User: What is the target, and where does the binder sit on it?

Model: It is a DUF2188 domain-containing protein from Marinicauda pacifica, possibly just one domain of it. The site spans strands, adjoining loops and part of a helix.

User: The binder is an antibody Fv, numbered sequentially along each chain.

Target: MAQATARFVSPREDGSWDNKAANASRASSVHETQADAVEAAKTTLRNQGGGELSIQASNGQVREKVSVPGKQHARVLNQ

Starting design: VH: QVQLQQWGAGLLKPSETLSLTCGVYGESIKHYYWSWVRQPPGKRLEWIGEILHRRKPDYHPSLKSRVTISLDMSKNQFSLNLTSVTAADTAVYFCARLTYDGDTSSAPWGQGTLVTVSS VL: DIQMTQSPSFVSASVGDRVTITCRASQGISNNLAWYQQKPGKAPKLVIYAASNLESGVPSRFSGSGSGTEFTLTISSLQPEDFATYYCQHGSSLASFGQGTKLEIK

Here is the predicted structure of the unmutated complex.
Amino acid sequence: MAQATARFVSPREDGSWDNKAANASRASSVHETQADAVEAAKTTLRNQGGGELSIQASNGQVREKVSVPGKQHARVLNQ
Amino acid sequence: QVQLQQWGAGLLKPSETLSLTCGVYGESIKHYYWSWVRQPPGKRLEWIGEILHRRKPDYHPSLKSRVTISLDMSKNQFSLNLTSVTAADTAVYFCARLTYDGDTSSAPWGQGTLVTVSS
Amino acid sequence: DIQMTQSPSFVSASVGDRVTITCRASQGISNNLAWYQQKPGKAPKLVIYAASNLESGVPSRFSGSGSGTEFTLTISSLQPEDFATYYCQHGSSLASFGQGTKLEIK
């Protein structure tokens, strides 16, 4: 099994929210709401084969962890 | 598809200010870092800096005193100013969205602008 | 500052050869590394992101591996269109590119 990918949704002092890789100081993207950052992080994890998303509250504490499955290849079976 | 198109003057005299603009089409510039990269003739890529909405830009330390990168949210554009140019600033300049983690499914680059600083 | 060092700087190879290019980071960057291909007169194109993921439209003969400080790009069977300069690039802090590896036909 590949090493699980970890991402964080983290608050910033200006009220915005980072979607960032674990151990990165640079955000991958920045959003006005936690919810938007969560959706961005889930999309990234799906594209990278799945992983764990840690969602921080405004005070910086992790309040939720979500296991995000990777994308599955769909076959068209109607032919 | 996100596409980048860049423009600005390509021929400068020493001491002038290089000014380039990059238009972003097909997506808002609001959520991502946007970068300027240059390549002197026959040489390697050199990262100049990048900007994120509501944040101070980050610049390569060797250029920090002369470079300004700005966003224009109303036009969905970002720009590069490099002051006090010399012949060493002659290069092809690219705007780009750089990615390393696949947060976006594309990493678009502008078409490049050759900037020549005459001696 | 995280410095990226590529090796080799230059590869001479034939169509059909297997080529491996290495990129080393001065500090750990997890999997936060991309590989770009650049042909003369053109903007670079993304080949690999997150160390090992193929960008859409890139042939499966390209692969990336590594994490932490050492990364590789492998082309399993060179094709004529693969002759280009390849750059690694990190995004964990201030972005920087490796010095490039020029891949030429033998």
């Amino acid at each position: 099994m590949a090493q699980a990918t970890a991402r964080f949704v983290s608050p910033r002092e200006d009220g915005s929210w980072d979607n960032k890789a674990a151990n990165a100081s640079r955000a991958s993207s920045v959003h006005e709401t936690q919810a938007d950052a969560v959706e961005a992080a889930k999309t990234t994890l799906r594209n990278q084969g799945g992983g764990e998303l840690s969602i921080q509250a405004s005070n910086g504490q992790v309040r939720e962890k979500v296991s995000v499955p990777g994308k599955q290849h769909a076959r068209v079976l109607n032919q | 598809q996100v596409q980048l198109q860049q423009w600005g003057a390509g021929l400068l005299k020493p001491s002038e200010t290089l000014s380039l603009t990059c238009g972003v089409y097909g997506e808002s510039i609001k959520h991502y870092y946007w970068s300027w990269v240059r390549q002197p003739p026959g040489k390697r890529l050199e990262w100049i800096g990048e900007i994120l909405h509501r944040r101070k830009p980050d610049y390569h330390p060797s250029l920090k005193s002369r470079v300004t990168i700005s966003l224009d949210m109303s036009k969905n554009q970002f720009s590069l100013n490099l002051t006090s140019v010399t012949a060493a600033d002659t290069a092809v300049y690219f705007c780009a969205r750089l990615t390393y983690d696949g947060d976006t499914s594309s990493a678009p680059w502008g078409q490049g602008t050759l900037v020549t600083v005459s001696s | 500052d995280i410095q990226m060092t590529q090796s080799p700087s230059f590869v001479s190879a034939s169509v059909g050869d297997r080529v491996t290019i290495t990129c080393r980071a001065s500090q750990g960057i997890s999997n936060n590394l991309a590989w770009y291909q650049q042909k003369p007169g053109k903007a670079p194109k993304l080949v690999i992101y997150a160390a090992s993921n193929l960008e859409s439209g890139v042939p499966s003969r390209f692969s990336g591996s590594g994490s932490g400080t050492e990364f590789t790009l492998t082309i399993s069977s060179l094709q004529p269109e693969d002759f280009a300069t390849y750059y690694c690039q990190h995004g964990s802090s201030l972005a920087s590119f490796g010095q490039g590896t020029k891949l030429e036909i033998k």

How do I read the comparisons?

Model: All structures and effects here are model-based predictions, untested by experiment. Each variant is compared with the baseline, the best design so far. Binder residues are marked VH or VL; unmarked residues are the target's.

User: Would VH p.Asp101Thr and p.Asp103His with VL p.Gly91Trp make a stronger or weaker candidate?

Model: Far weaker, the prediction says. In the baseline, VH Asp101 forms a salt bridge with Arg7 and hydrogen-bonds to Ser28, which VH Asp103 rests against. Removing both acids while adding bulk near Arg26 may disrupt the fit, but no reliable complex emerges to confirm that.

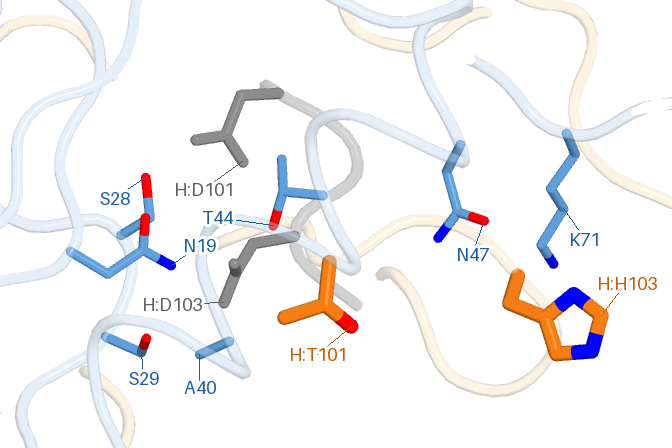
VH p.Asp101Thr and p.Asp103His overlaid on the baseline pose near Ser28 and Thr44, with old side chains gray, new ones orange and target residues blue. Here and below, any dashes link polar atoms that lie close in one sampled model; the discussion ignores those that don't recur across predictions.

User: Suppose VH p.Tyr33Phe and p.Asp103Leu were present. Would this be a poorer binder?

Model: Yes, a poorer one, as modelled. VH Leu103 reaches Ala40 as well as Ser28, but VH Phe33 keeps only Arg26, losing Ala27. Despite gains along the helix, VH His31 loses its backbone pairing with Val30 and VH Tyr32 leaves Ser29, suggesting that this strand matters more.

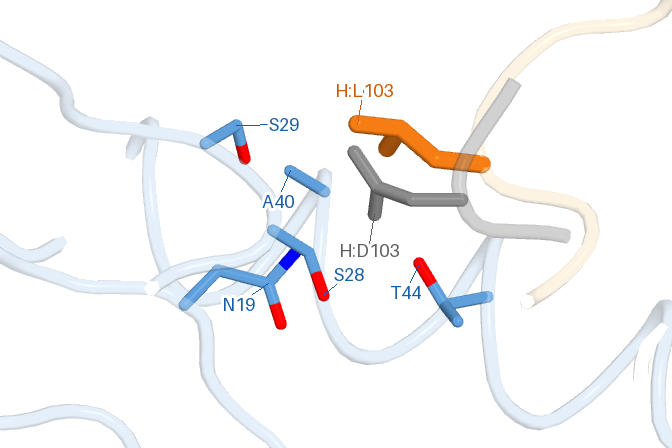
VH p.Asp103Leu beside Ser28 and Ala40.

User: Does VH p.Leu52Arg and p.Leu98Pro with VL p.Asn53Arg outperform the baseline?

Model: No, it is predicted to underperform badly, with no dependable placement. VH Leu52 originally covers Val30, a hydrophobic contact that arginine may suit poorly. The other positions only graze the target, although proline could distort CDR-H3.

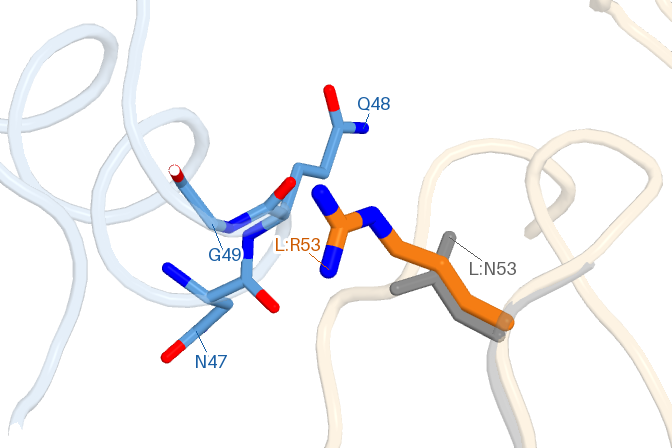
VL p.Asn53Arg overlaid on the baseline pose near Asn47 and Gln48.

User: Are VH p.Tyr33Glu and p.Arg55Asn likely to harm binding?

Model: Yes, very harmful by prediction. The baseline has VH Tyr33 against Arg26 and Ala27, and VH Arg55 bonded to Asp14 and Ser16, though close to the like-charged Arg12. The variant's placement is uncertain, so lost aromatic packing is only a possible cause.

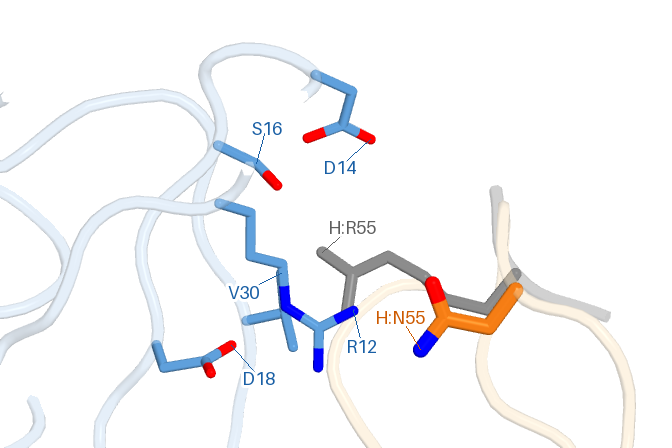
VH p.Arg55Asn near Arg12, Asp14 and Ser16.

User: Any binding penalty from VH p.Tyr32Asn and p.Tyr33Asp?

Model: Yes, a large computed penalty, and no trustworthy pose. These tyrosines lie against Ser29, Arg26 and Ala27. Small polar side chains probably cannot replace their broad surfaces.

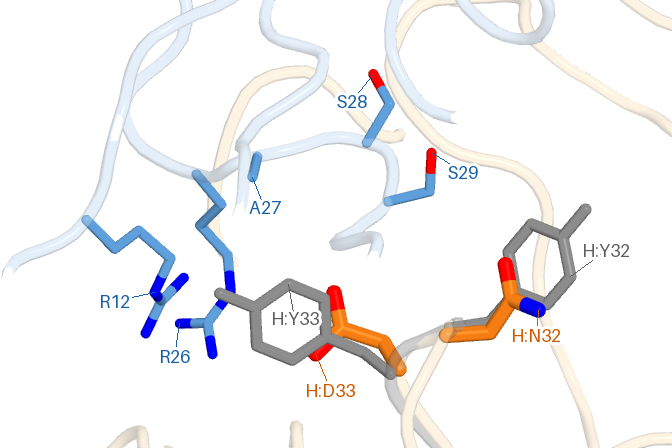
VH p.Tyr32Asn and p.Tyr33Asp near Arg26, Ala27 and Ser29.

User: Would VH p.Asp101Tyr with VL p.Ser92Trp be stronger or weaker?

Model: Weaker, the model suggests. VH Tyr101 meets Ala21 and Ala24 but gives up the bonds to Arg7 and Ser28. VL Trp92 reaches Asn23 while losing backbone-to-backbone pairing with Ser25. The added packing apparently fails to repay the polar losses.

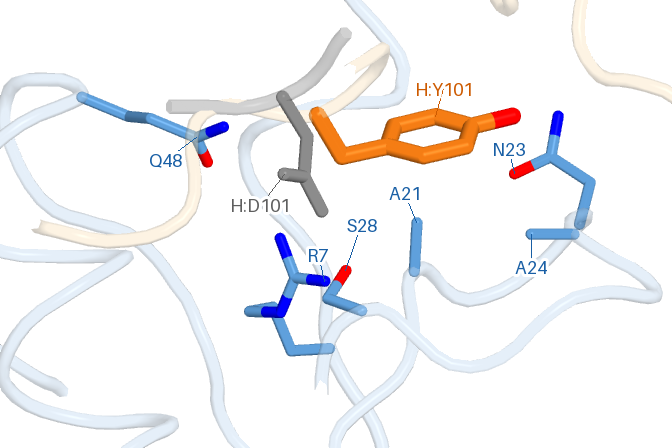
VH p.Asp101Tyr among Arg7, Ala21, Ala24 and Ser28.

User: Suppose VH p.His31Thr joined VL p.Ser92Gln and p.Ser93Tyr. Would binding be poorer?

Model: No, it is expected to be about as good. VH Thr31 keeps the backbone pairing with Val30 but leaves target His31, and VL Gln92 loses the Ser25 bonds. VL Tyr93 finds no lasting partner. New contacts with Asn23 and Asn47 may compensate.

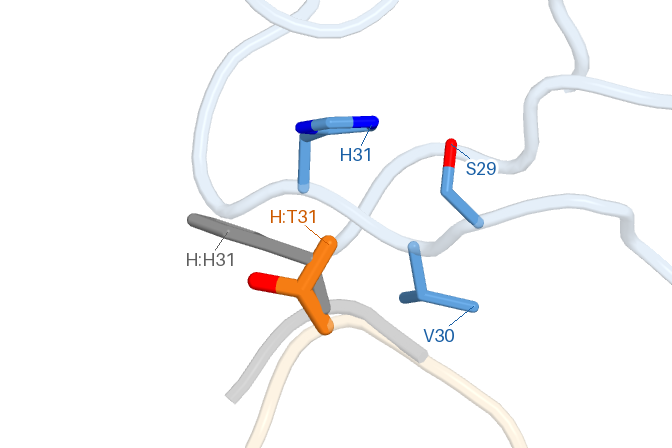
VH p.His31Thr beside target Ser29, Val30 and His31.

User: Does VH p.His31Leu with VL p.Asn32Ala and p.Ser92Thr outperform the baseline?

Model: No, it underperforms in the model. VH Leu31 preserves the Val30 backbone pairing and packing against target His31. However, VL Thr92 loses the Ser25 bonds, and VL Ala32 no longer brushes Ala21 and Ala24. This time, nothing new appears to offset the losses.

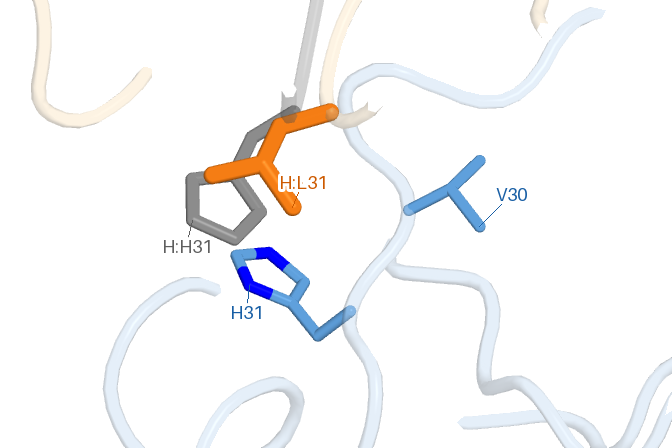
VH p.His31Leu beside target Val30 and His31.

User: Are VH p.Arg55Phe and p.Leu98Gly likely to be harmful?

Model: Yes, harm is predicted. VH Phe55 removes the like-charge pairing with Arg12 and lies against it, but cannot keep the bonds to Asp14 and Ser16. Both VH Gly98 and the unchanged VH Tyr100 lose touch with Arg26, so either mutation could be responsible.

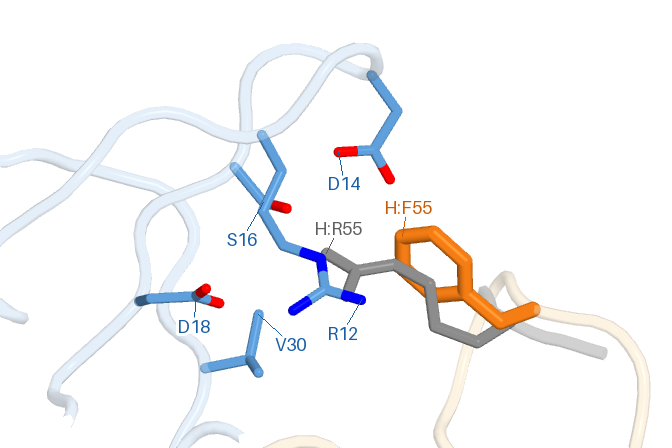
VH p.Arg55Phe near Arg12, Asp14 and Ser16.

User: Any penalty from VH p.Tyr33Glu and p.Leu52Ala?

Model: Yes, a predicted penalty. VH Glu33 gains a salt bridge with Arg12 and a bond to the Ala27 backbone, but surrenders the ring's packing. VH Ala52 falls short of Val30, and VH His31 leaves target His31. A new charge pair seemingly cannot replace that much surface.

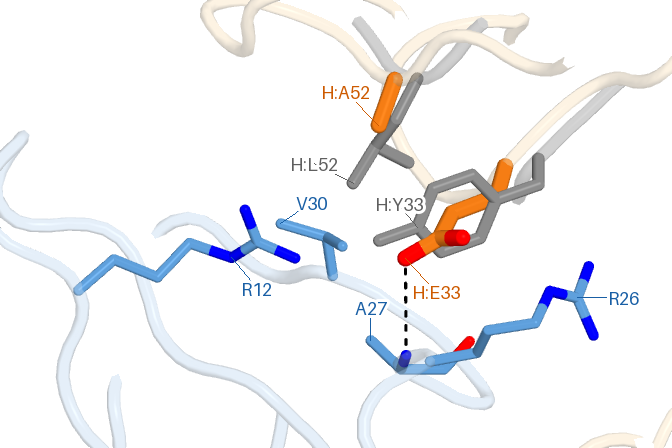
VH p.Tyr33Glu and p.Leu52Ala near Arg12, Arg26, Ala27 and Val30.

User: Would VH p.Tyr32Arg and p.Asp101Val with VL p.Gly91Tyr be stronger or weaker?

Model: Much weaker, according to the model, which cannot place it reliably. The mutations remove the ring against Ser29 and the acid that binds Arg7 and Ser28, and may crowd Arg26. Their separate effects are unknown.

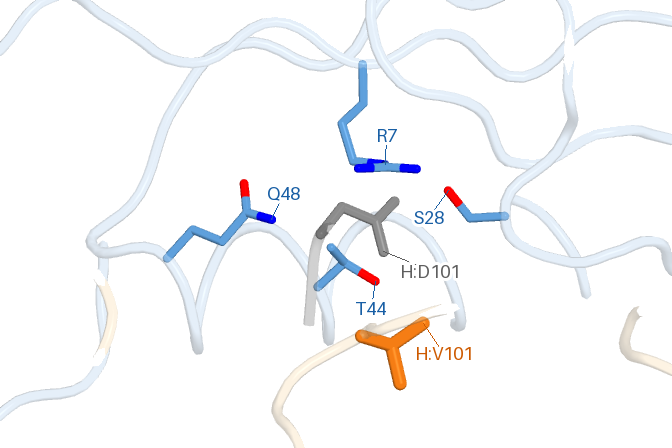
VH p.Asp101Val overlaid on the baseline pose near Arg7, Ser28 and Gln48.

User: Suppose VH p.Lys30Arg and p.Arg55Glu came with VL p.Ser92Leu. Would binding be poorer?

Model: No, it is predicted to be better, and this becomes the baseline. VH Glu55 gives up Asp14 and Ser16 but turns repulsion from Arg12 into a salt bridge. VH Arg30 keeps the bridge to Glu32, while VL Leu92 merely brushes Ser25 and VH Tyr100 loses its packing on Arg26. The charge reversal is a plausible explanation, though not tested alone.

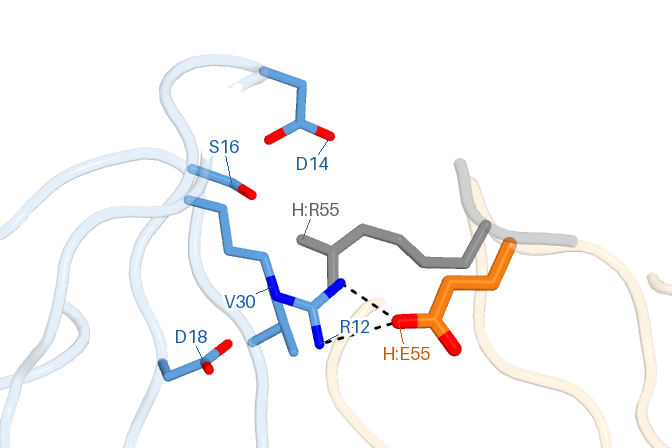
VH p.Arg55Glu near Arg12 and Asp14.

User: Does adding VH p.His31Arg and p.Arg54Asn outperform that baseline?

Model: Yes, it outperforms by prediction, and both mutations carry forward. VH Arg31 keeps the Val30 backbone pairing, though not the packing against target His31. VH Arg54, which by now bridges to Asp14 rather than Glu32, gives way to an asparagine that hydrogen-bonds to both Arg12 and Asp14. A neutral amide may suit these oppositely charged neighbours.

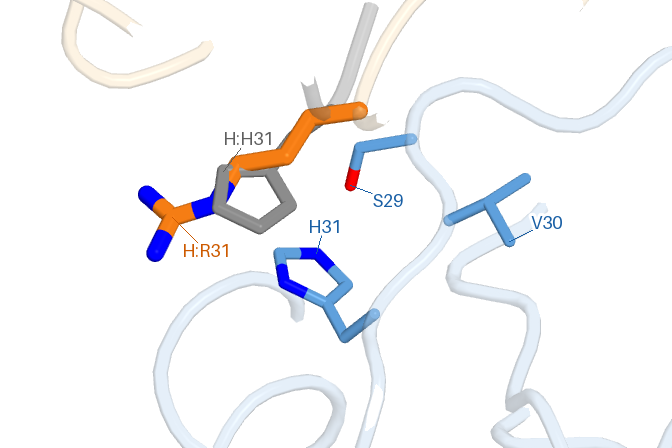
VH p.His31Arg beside target Ser29, Val30 and His31.

User: Are VH p.Asn54Gly and p.Glu55Arg with VL p.Leu92Ser likely to be harmful?

Model: Yes, severe harm is expected. VH Gly54 loses Arg12 and Asp14, and VH Arg55 again puts positive charge beside Arg12. In the current baseline, VL Leu92 rests on Ala24 and bonds through its backbone to Ser25; serine only skims that loop. Both patches seem to suffer.

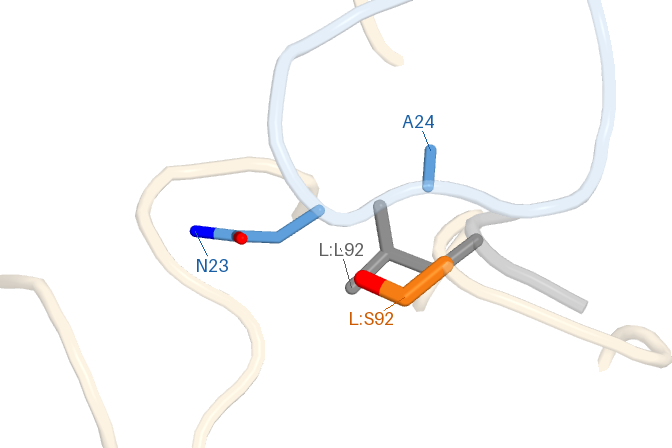
VL p.Leu92Ser near Asn23 and Ala24.

User: Any penalty from VH p.Glu55Gly and p.Tyr100Gln with VL p.Leu92Ser?

Model: Yes, a heavy one in the model. VH Gln100 gains a hydrogen bond to Arg26, but both VH Gly55 and VH Asn54 lose their bonds to Arg12. VL Ser92 keeps a bond to Ser25 without the Ala24 packing. Again, a weakened hold on Arg12 may contribute.

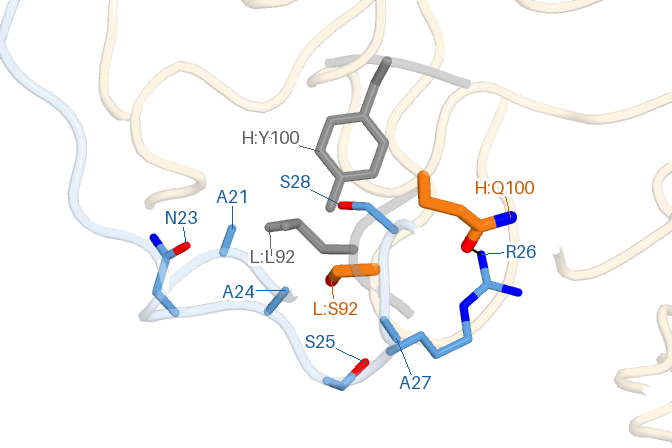
VL p.Leu92Ser and VH p.Tyr100Gln near Ala24, Ser25 and Arg26.

User: Would VL p.Leu92Pro and p.Ser93Gly make a stronger or weaker candidate?

Model: A far weaker one, as computed. VL Pro92 meets Arg26 but loses Ala24 and the Ser25 bonds, perhaps because proline has no backbone NH and restricts the loop. VL Gly93 touches the target as lightly as serine does, and VH Asn54 loses its Arg12 bond.

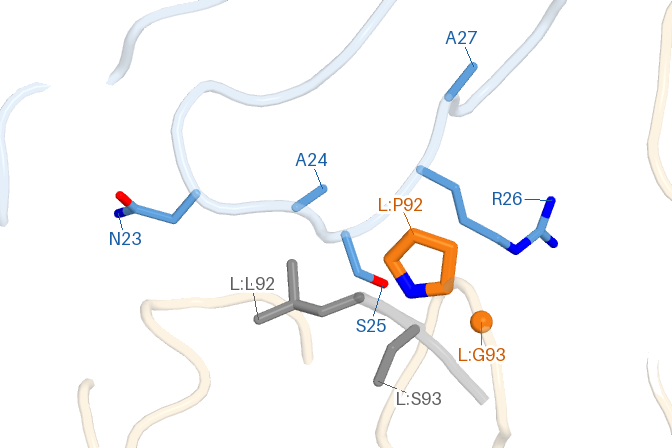
VL p.Leu92Pro and p.Ser93Gly near Ala24, Ser25 and Arg26.

User: Suppose VL p.Ser30Tyr, p.Asn32Phe and p.Ser93Gly were present. Would binding be poorer?

Model: No, the prediction is better, making this the baseline. VL Tyr30 turns a glancing contact with Asn23 into packing. VL Phe32 trades a hydrogen bond to Asn23 for a ring against Ala21, Asn23 and Ala24, and VL Gly93 bonds through its backbone to Ser25. Covering this alanine-rich loop seems to outweigh lost packing at Thr44 and Asn47, and between VL Leu92 and Ala24. Glycine's tolerance here also points to proline as the preceding variant's problem.

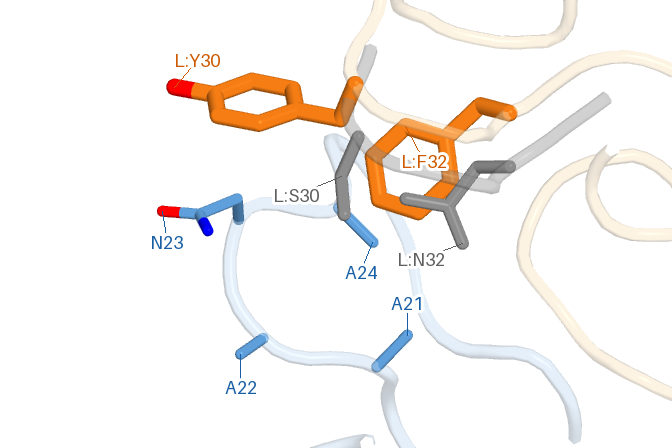
VL p.Ser30Tyr and p.Asn32Phe near Ala21, Asn23 and Ala24.

User: Does VH p.Asp101Ala and p.Thr104Leu with VL p.Tyr30Leu outperform the baseline?

Model: No, it is predicted to fall far short. VH Ala101 loses the Ser28 hydrogen bond, VH Leu104 brushes Ser28 instead of the helix, and VL Leu30 still meets Asn23. Packing against Ala21 and target His31 is also lost. Yet new bonds form to Ser28, Arg26 and Glu32, so the contacts do not fully explain the drop.

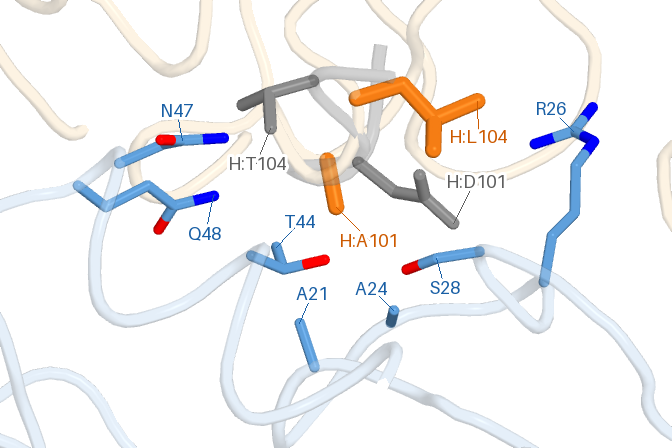
VH p.Asp101Ala and p.Thr104Leu near Ala21, Ala24, Ser28 and Thr44.

User: Which design comes out best overall?

Model: The one carrying VH p.Lys30Arg, p.His31Arg, p.Arg54Asn and p.Arg55Glu with VL p.Ser30Tyr, p.Asn32Phe, p.Ser92Leu and p.Ser93Gly. It is predicted to bind far better than the start, with a confidently modelled interface.

Final design: VH: QVQLQQWGAGLLKPSETLSLTCGVYGESIRRYYWSWVRQPPGKRLEWIGEILHNEKPDYHPSLKSRVTISLDMSKNQFSLNLTSVTAADTAVYFCARLTYDGDTSSAPWGQGTLVTVSS VL: DIQMTQSPSFVSASVGDRVTITCRASQGIYNFLAWYQQKPGKAPKLVIYAASNLESGVPSRFSGSGSGTEFTLTISSLQPEDFATYYCQHGLGLASFGQGTKLEIK

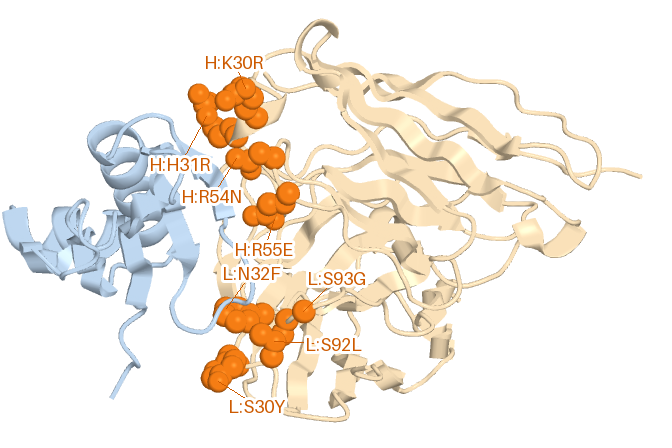
The final complex, with the target pale blue, the binder pale orange and side chains that differ from the start as orange spheres.

User: What does this target want from a binder?

Model: The predictions favor a retained core, though mutations come in groups, so individual preferences are inferred. VH Tyr32 and VH Tyr33 supply rings against Ser29, Arg26 and Ala27, VH Glu50 pairs with Arg26, and hydrophobic VH Leu52 covers Val30. VH position 31 bonds to Val30 through its backbone and accepts varied side chains. VH Asp101 hydrogen-bonds to Ser28, and every variant replacing it fares worse.

Around that core, they favor a neutral amide at VH 54 beside Asp14 and an acid at VH 55 facing Arg12. Aromatics at VL 30 and 32 cover the Ala21 to Ala24 stretch, while VL Leu92 and VL Gly93 suit the loop that meets Ser25. VL Tyr49, VL Ala50 and VL Asn53 add contacts at Asn47 and Gln48.

They disfavor positive charge at VH 55, glycine at VH 54 or 55, acids replacing VH Tyr33, proline at VL 92 and, less certainly, bulky rings at VL 91.